# A nanobody against a Halostella universal stress protein

Target, a universal stress protein from Halostella (possibly a single domain): MLYLVGTDSVHTSADICDYLESRLDGDDVVGIAVVESGGGTAERDRREALNVLRVRLSAVATVGTAVRNGTVAEELREAIAERDADELVVCSRRGGPGANLGPGGSVGDLIADPPLPVTVVPRSP

Starting nanobody binder, numbered sequentially along its chain: QVQLQESGGGLVQPGGSLRLSCAASGFTISTYAMGWFRQAPGKEREFVAASYVRDDFTNYADSVKGRFTISTDNAKNTVYLQMNSLNSGDTAVYYCAASKGLIRRGRPSSGIDYWGQGTQVTVSS

Backbone model:
Amino acid sequence: MLYLVGTDSVHTSADICDYLESRLDGDDVVGIAVVESGGGTAERDRREALNVLRVRLSAVATVGTAVRNGTVAEELREAIAERDADELVVCSRRGGPGANLGPGGSVGDLIADPPLPVTVVPRSP
Amino acid sequence: QVQLQESGGGLVQPGGSLRLSCAASGFTISTYAMGWFRQAPGKEREFVAASYVRDDFTNYADSVKGRFTISTDNAKNTVYLQMNSLNSGDTAVYYCAASKGLIRRGRPSSGIDYWGQGTQVTVSS
Repeated sequence: MLYLVGTDSVHTSADICDYLESRLDGDDVVGIAVVESGGGTAERDRREALNVLRVRLSAVATVGTAVRNGTVAEELREAIAERDADELVVCSRRGGPGANLGPGGSVGDLIADPPLPVTVVPRSP
Repeated sequence: QVQLQESGGGLVQPGGSLRLSCAASGFTISTYAMGWFRQAPGKEREFVAASYVRDDFTNYADSVKGRFTISTDNAKNTVYLQMNSLNSGDTAVYYCAASKGLIRRGRPSSGIDYWGQGTQVTVSS
């Protein structure tokens, strides 16, 4: 299977890895981190988040990573279609920045009418 | 006009090495998934290796993993396949491929946008 992982931080990536690590066996993973604004500092933070996926999951999967520029929901939707992904994996958030799964959020729209199965990993405290 | 031109095929003894090249024109390889397929006489064209620079994603067929290495040179707009420890099962016509969608093992060749003309690799015993 090809899992598309949406992440925005090391913490989010770690939670997703905790979930996926035991569920992968030779699968493919592409991590997508989106920069909406914020220049080079934001891009570096996103690459650090993606590196967690590569370090943690490469023993059990083939891992790719990409930084995208745009809005989170639109970039994830395009990434899903461009790669013919089988499943989207994202993390829930409590009061912080990142993927917003609340009503009316950009990612919330993707989850309300998903073009593929979506897994939402709970955020650890 | 889009073109993919393979070179570097030939006759090699078992255990030997070859390096295939695929020069692309009419598009920039960094915006496409690039790959290699092969076809032995009387068999279906099969996946060998793929790379997508934008995703930092590299994938191999199980039969070539550890022996073959795909690489790219964006400045020369060229993709390579280094083939080591060749055996008679590697005898085939090798095709360069390009796709807007991810190329990975277990996906059919019907999703490929562009093909090269092929280069013959023969491993004599």

Nothing here is measured; every structure and every effect on binding is a prediction.

## CDR2 and CDR3 side chains

Q: The binder's Tyr52 (CDR2) grazes target Arg83, while its Arg104 (CDR3) rests on target Leu2 and forms salt bridges with Asp28 and Asp86. How would you rate glutamate in place of Tyr52 with tyrosine in place of Arg104?

A: Very harmful, most likely. The mutant cannot be placed reliably on the target. Tyrosine cannot replace arginine's charge pairing, though either mutation could be responsible.

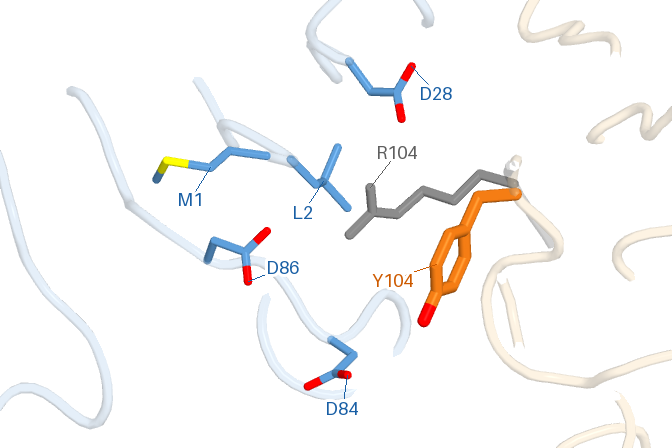
Tyrosine in place of Arg104, overlaid on the earlier pose near target Leu2, Asp28 and Asp86, with the old side chain gray, the new orange and the target's residues blue. Each close-up shows one of several predicted models, with close polar atoms joined by dashes; a bond that most other predictions lack is treated as absent in the text.

Q: Binder Lys100 (CDR3) brushes target Glu82. Is binding lost with arginine in place of Lys100?

A: No, it is predicted to be preserved. Arginine keeps the same charge and the same faint contact. The starting design remains the running best.

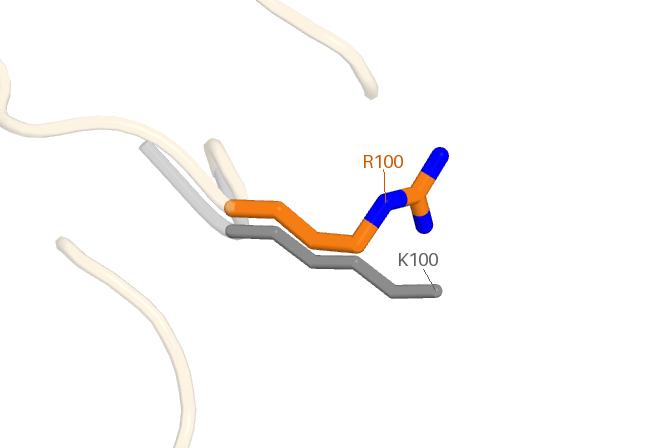
Arginine in place of Lys100, with no target residue near enough to draw.

Q: Binder Phe57 (CDR2) lies against target Asp28, Val30, Thr62 and Gly64, and binder Arg105 (CDR3) hydrogen-bonds to target Gly26's backbone. How is recognition affected by alanine in place of Phe57 with tyrosine in place of Arg105?

A: Predicted recognition suffers badly, and no dependable pose emerges. Losing the ring that covers the target's strands could explain this, as could losing a positive charge near an acidic surface.

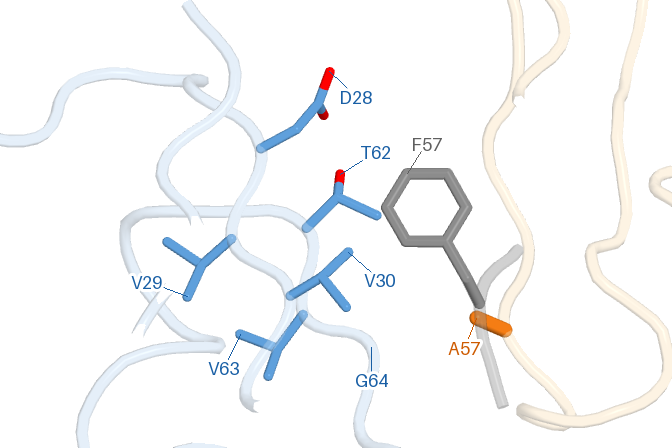
Alanine in place of Phe57, overlaid on the earlier pose near target Asp28, Val30, Thr62 and Gly64.

Q: Binder Leu102 (CDR3) nestles against target Leu2 and Arg83. If the running best acquires phenylalanine in place of Leu102, which way would binding move?

A: Probably nowhere. The ring meets the same residues, so extra hydrophobic bulk seems tolerated but unrewarded. Leucine stays.

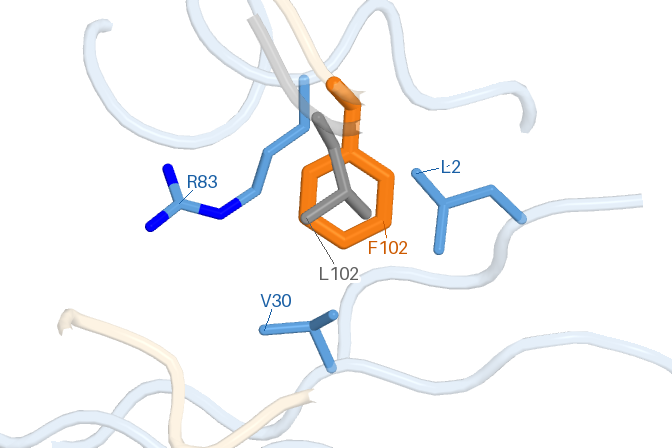
Phenylalanine in place of Leu102, beside target Leu2, Val30 and Arg83.

## Around the target's Arg54 and Glu82

Q: Binder Asp56 (CDR2) meets the target's helical Arg54 through packing, a salt bridge and a backbone hydrogen bond; binder Lys100 grazes target Glu82. How would you rate tyrosine in place of Asp56 with valine in place of Lys100?

A: Harmful, most likely. Tyr56 retains only the backbone bond, and Val100 makes no lasting contact. The missing salt bridge is a plausible cause, but the mutations are not separated.

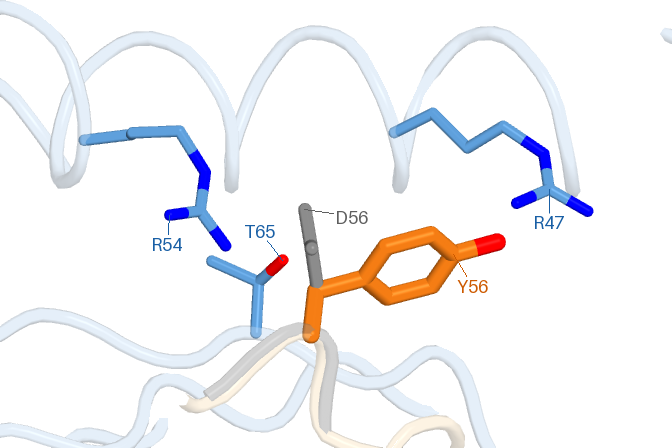
Tyrosine in place of Asp56, beside target Arg47, Arg54 and Thr65.

Q: In the binder's CDR3, Lys100 skims target Glu82 and Gly111 has no stable target contact. Is binding lost with arginine in place of Lys100 and serine in place of Gly111?

A: No, a gain is predicted, and this mutant becomes the running best. Contacts at both positions are unchanged, but the binder's own Arg54 gains a salt bridge with target Glu82. Since Arg100 alone appears neutral, Ser111 probably contributes, alone or with it, perhaps by stiffening the loop.

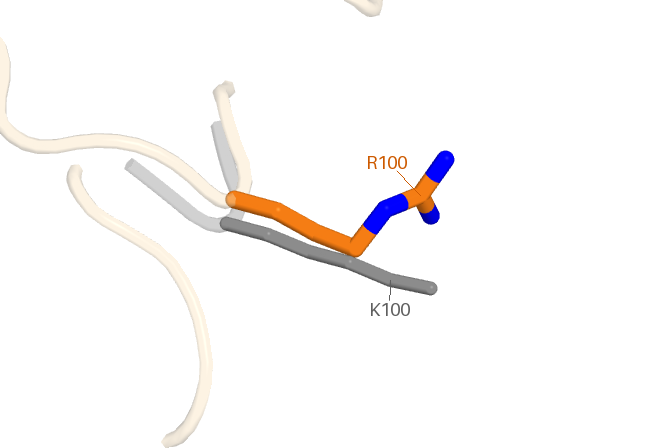
Arginine in place of Lys100, with no target residue within drawing range.

Q: Binder Asp56 holds target Arg54 by a salt bridge and a backbone hydrogen bond, while binder Arg100 brushes target Glu82. What happens to recognition with serine in place of Asp56 and tyrosine in place of Arg100?

A: It suffers greatly in the prediction. Tyr100 still brushes Glu82, while Ser56 keeps the backbone bond but loses the salt bridge. That again suggests the acid matters, although position 100 also loses its charge.

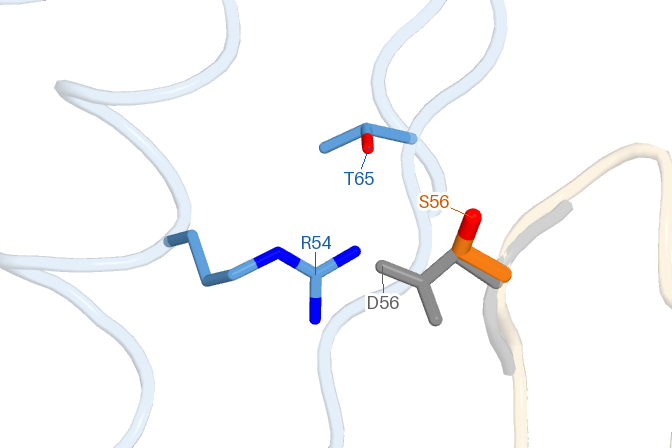
Serine in place of Asp56, beside target Arg54 and Thr65.

## CDR2 along the target's strands

Q: Binder Tyr52 lightly touches target Arg83, and binder Asn59 (CDR2) hydrogen-bonds to target Asp28 and Thr62. With aspartate in place of Tyr52 and lysine in place of Asn59, which way would binding move?

A: Sharply downward, most likely. Asp52 loses touch with the target. Lys59 lies against Asp28 and Thr62 and forms a salt bridge with Asp28, while binder Arg54 leaves target Glu82 and Arg68. The new charge pair apparently cannot offset losing the ring, asparagine's hydrogen bonds, or both.

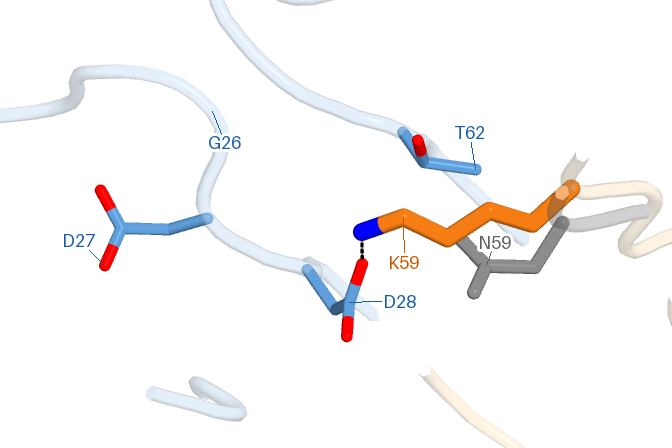
Lysine in place of Asn59, beside target Gly26, Asp27, Asp28 and Thr62.

Q: Binder Arg54 (CDR2) forms a salt bridge with target Glu82 but sits near the like charges of target Arg68 and Arg83. How would you rate alanine in place of this arginine?

A: Neutral, most likely. Alanine merely grazes target Thr65 and Ala66. The lost attraction and the relieved repulsion may cancel. The running best keeps arginine.

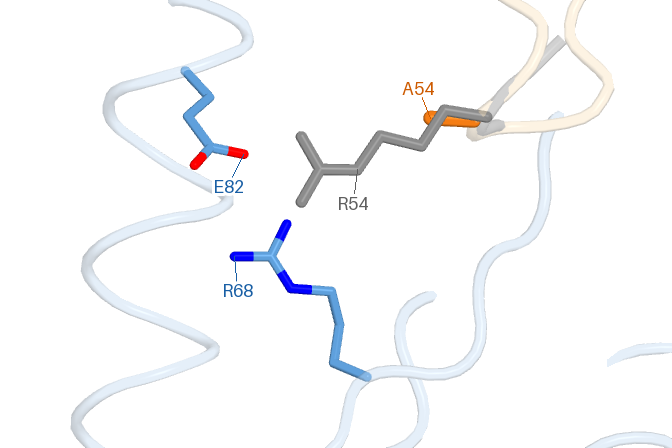
Alanine in place of binder Arg54, beside target Arg68 and Glu82.

Q: Binder Asp55 (CDR2) rests on target Val30, bonds backbone to backbone with Thr65 and forms a salt bridge with Arg83. Is binding lost with glutamate in place of Asp55?

A: Yes, predicted binding declines steeply. Glutamate keeps the backbone bond and salt bridge, but leans on Arg83 instead of Val30. With charge unchanged, the longer side chain probably fits poorly.

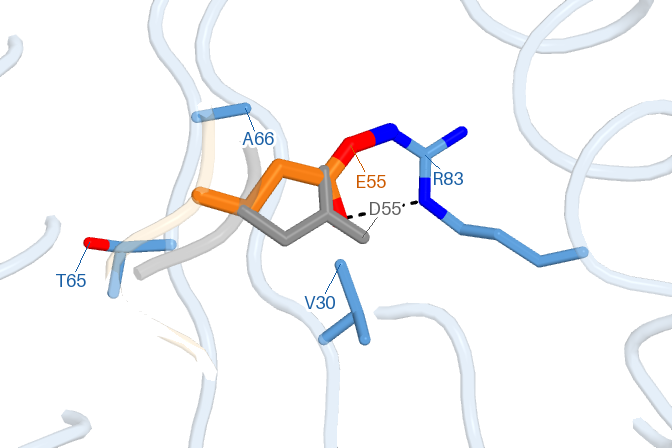
Glutamate in place of Asp55, beside target Val30, Thr65, Ala66 and Arg83.

## The target's acidic patches and the binder's loops

Q: Binder Gly101 (CDR3) only just reaches target Glu82. Could you explain how arginine in place of Gly101 affects recognition?

A: Predicted recognition improves, making this mutant the running best. Arginine lies along target Glu82 and Asp84 and forms a salt bridge with Asp84, while binder Leu102 gains a backbone-to-backbone hydrogen bond with Glu82. A long, positive side chain seems well suited to this acidic turn from helix to loop.

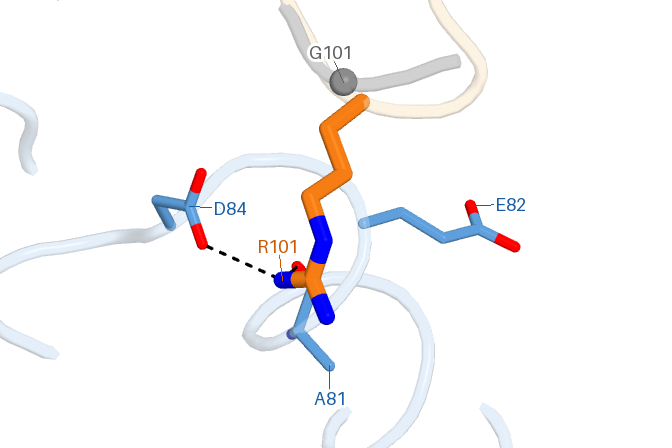
Arginine in place of Gly101, beside target Ala81, Glu82 and Asp84.

Q: Binder Asn59 hydrogen-bonds to target Asp28. If the running best acquires phenylalanine in place of Asn59, where would binding go?

A: Far downward, most likely, with no trustworthy pose. The ring cannot supply that hydrogen bond and may be too bulky for this polar spot.

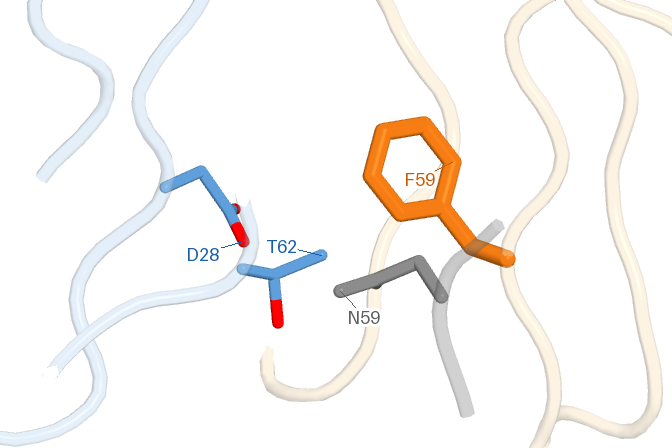
Phenylalanine in place of Asn59, beside target Asp28 and Thr62.

Q: Binder Ala33 (CDR1) makes no persistent target contact. How would you rate glycine in place of Ala33?

A: Beneficial, most likely, and the mutant becomes the running best. Glycine makes no contact either, but binder Tyr52 now settles on target Arg83, and binder Asp55 gains packing on target Gly64 and a backbone hydrogen bond to target Arg54. Binder Arg104 stops packing on target Asp28 but keeps their salt bridge. Removing the methyl group may let CDR2 seat better.

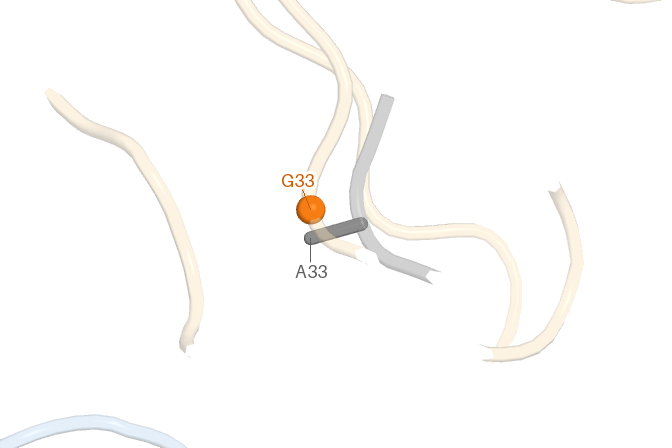
Glycine in place of Ala33, with no target residue close enough to show.

Q: Binder Arg104 rests on target Leu2 and pairs with Asp28 and Asp86; binder Arg105 also pairs with Asp28. Is binding lost with prolines in place of both arginines?

A: Yes, predicted binding falls sharply, leaving no credible pose. Prolines remove the charges and restrict the backbone, and either effect could dislodge CDR3.

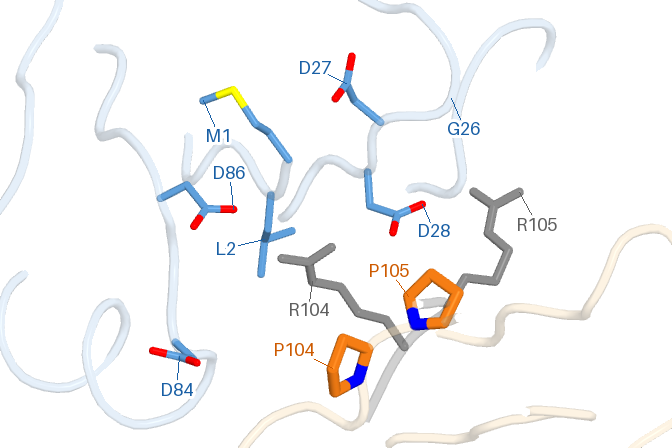
Prolines in place of Arg104 and Arg105, overlaid on the earlier pose near target Leu2, Asp28, Asp84 and Asp86.

Q: Binder Asp56 retains its packing, salt bridge and backbone bond with target Arg54, and binder Asn59 hydrogen-bonds to target Thr62. How does recognition respond to serine in place of Asp56 with leucine in place of Asn59?

A: It is predicted to suffer severely. Ser56 keeps only the backbone bond, and Leu59 just grazes Thr62. Binder Asp55 loses its contacts with target Arg54 and Gly64, and binder Arg104 trades target Asp28 for Asp84. Both mutations remove polar interactions, so either may be to blame.

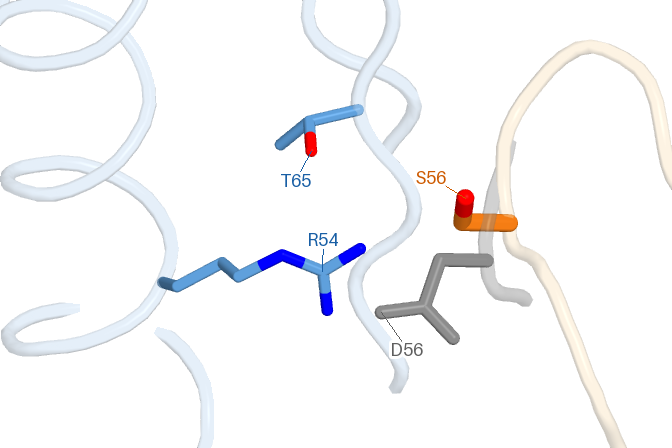
Serine in place of Asp56, beside target Arg54 and Thr65.

## The whole interface

The best design overall carries Gly33, Arg100, Arg101 and Ser111. It is predicted to bind far better than the starting nanobody, with a confidently modelled interface.

Final sequence: QVQLQESGGGLVQPGGSLRLSCAASGFTISTYGMGWFRQAPGKEREFVAASYVRDDFTNYADSVKGRFTISTDNAKNTVYLQMNSLNSGDTAVYYCAASRRLIRRGRPSSSIDYWGQGTQVTVSS

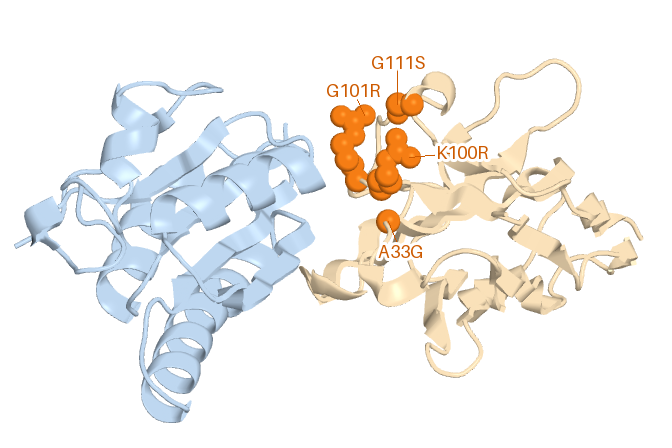
The final complex, with the target pale blue, the binder pale orange and side chains that differ from the start as orange spheres.

The predictions favor a binder that matches the target's charges. In CDR2, that means aspartates at 55 and 56 facing target Arg83 and Arg54, with Asp55 also bonding to target Thr65's backbone. In CDR3, it means arginines at 101, 104 and 105 facing target Asp84, Asp86 and Asp28.

Alongside these, the favored design sets Phe57 over the target's strands, Tyr52 and a hydrophobic residue at 102 against target Arg83, and the small, polar Asn59 by target Thr62. Away from the target, Gly33 appears to help, as does Ser111 in the company of Arg100. Binder position 54 tolerates alanine.

The predictions argue against lengthening Asp55 or putting a bulky ring at 59. They also discourage acids at 52 and replacing Asp56, Phe57, Arg104 or Arg105, though that evidence comes only from paired mutations.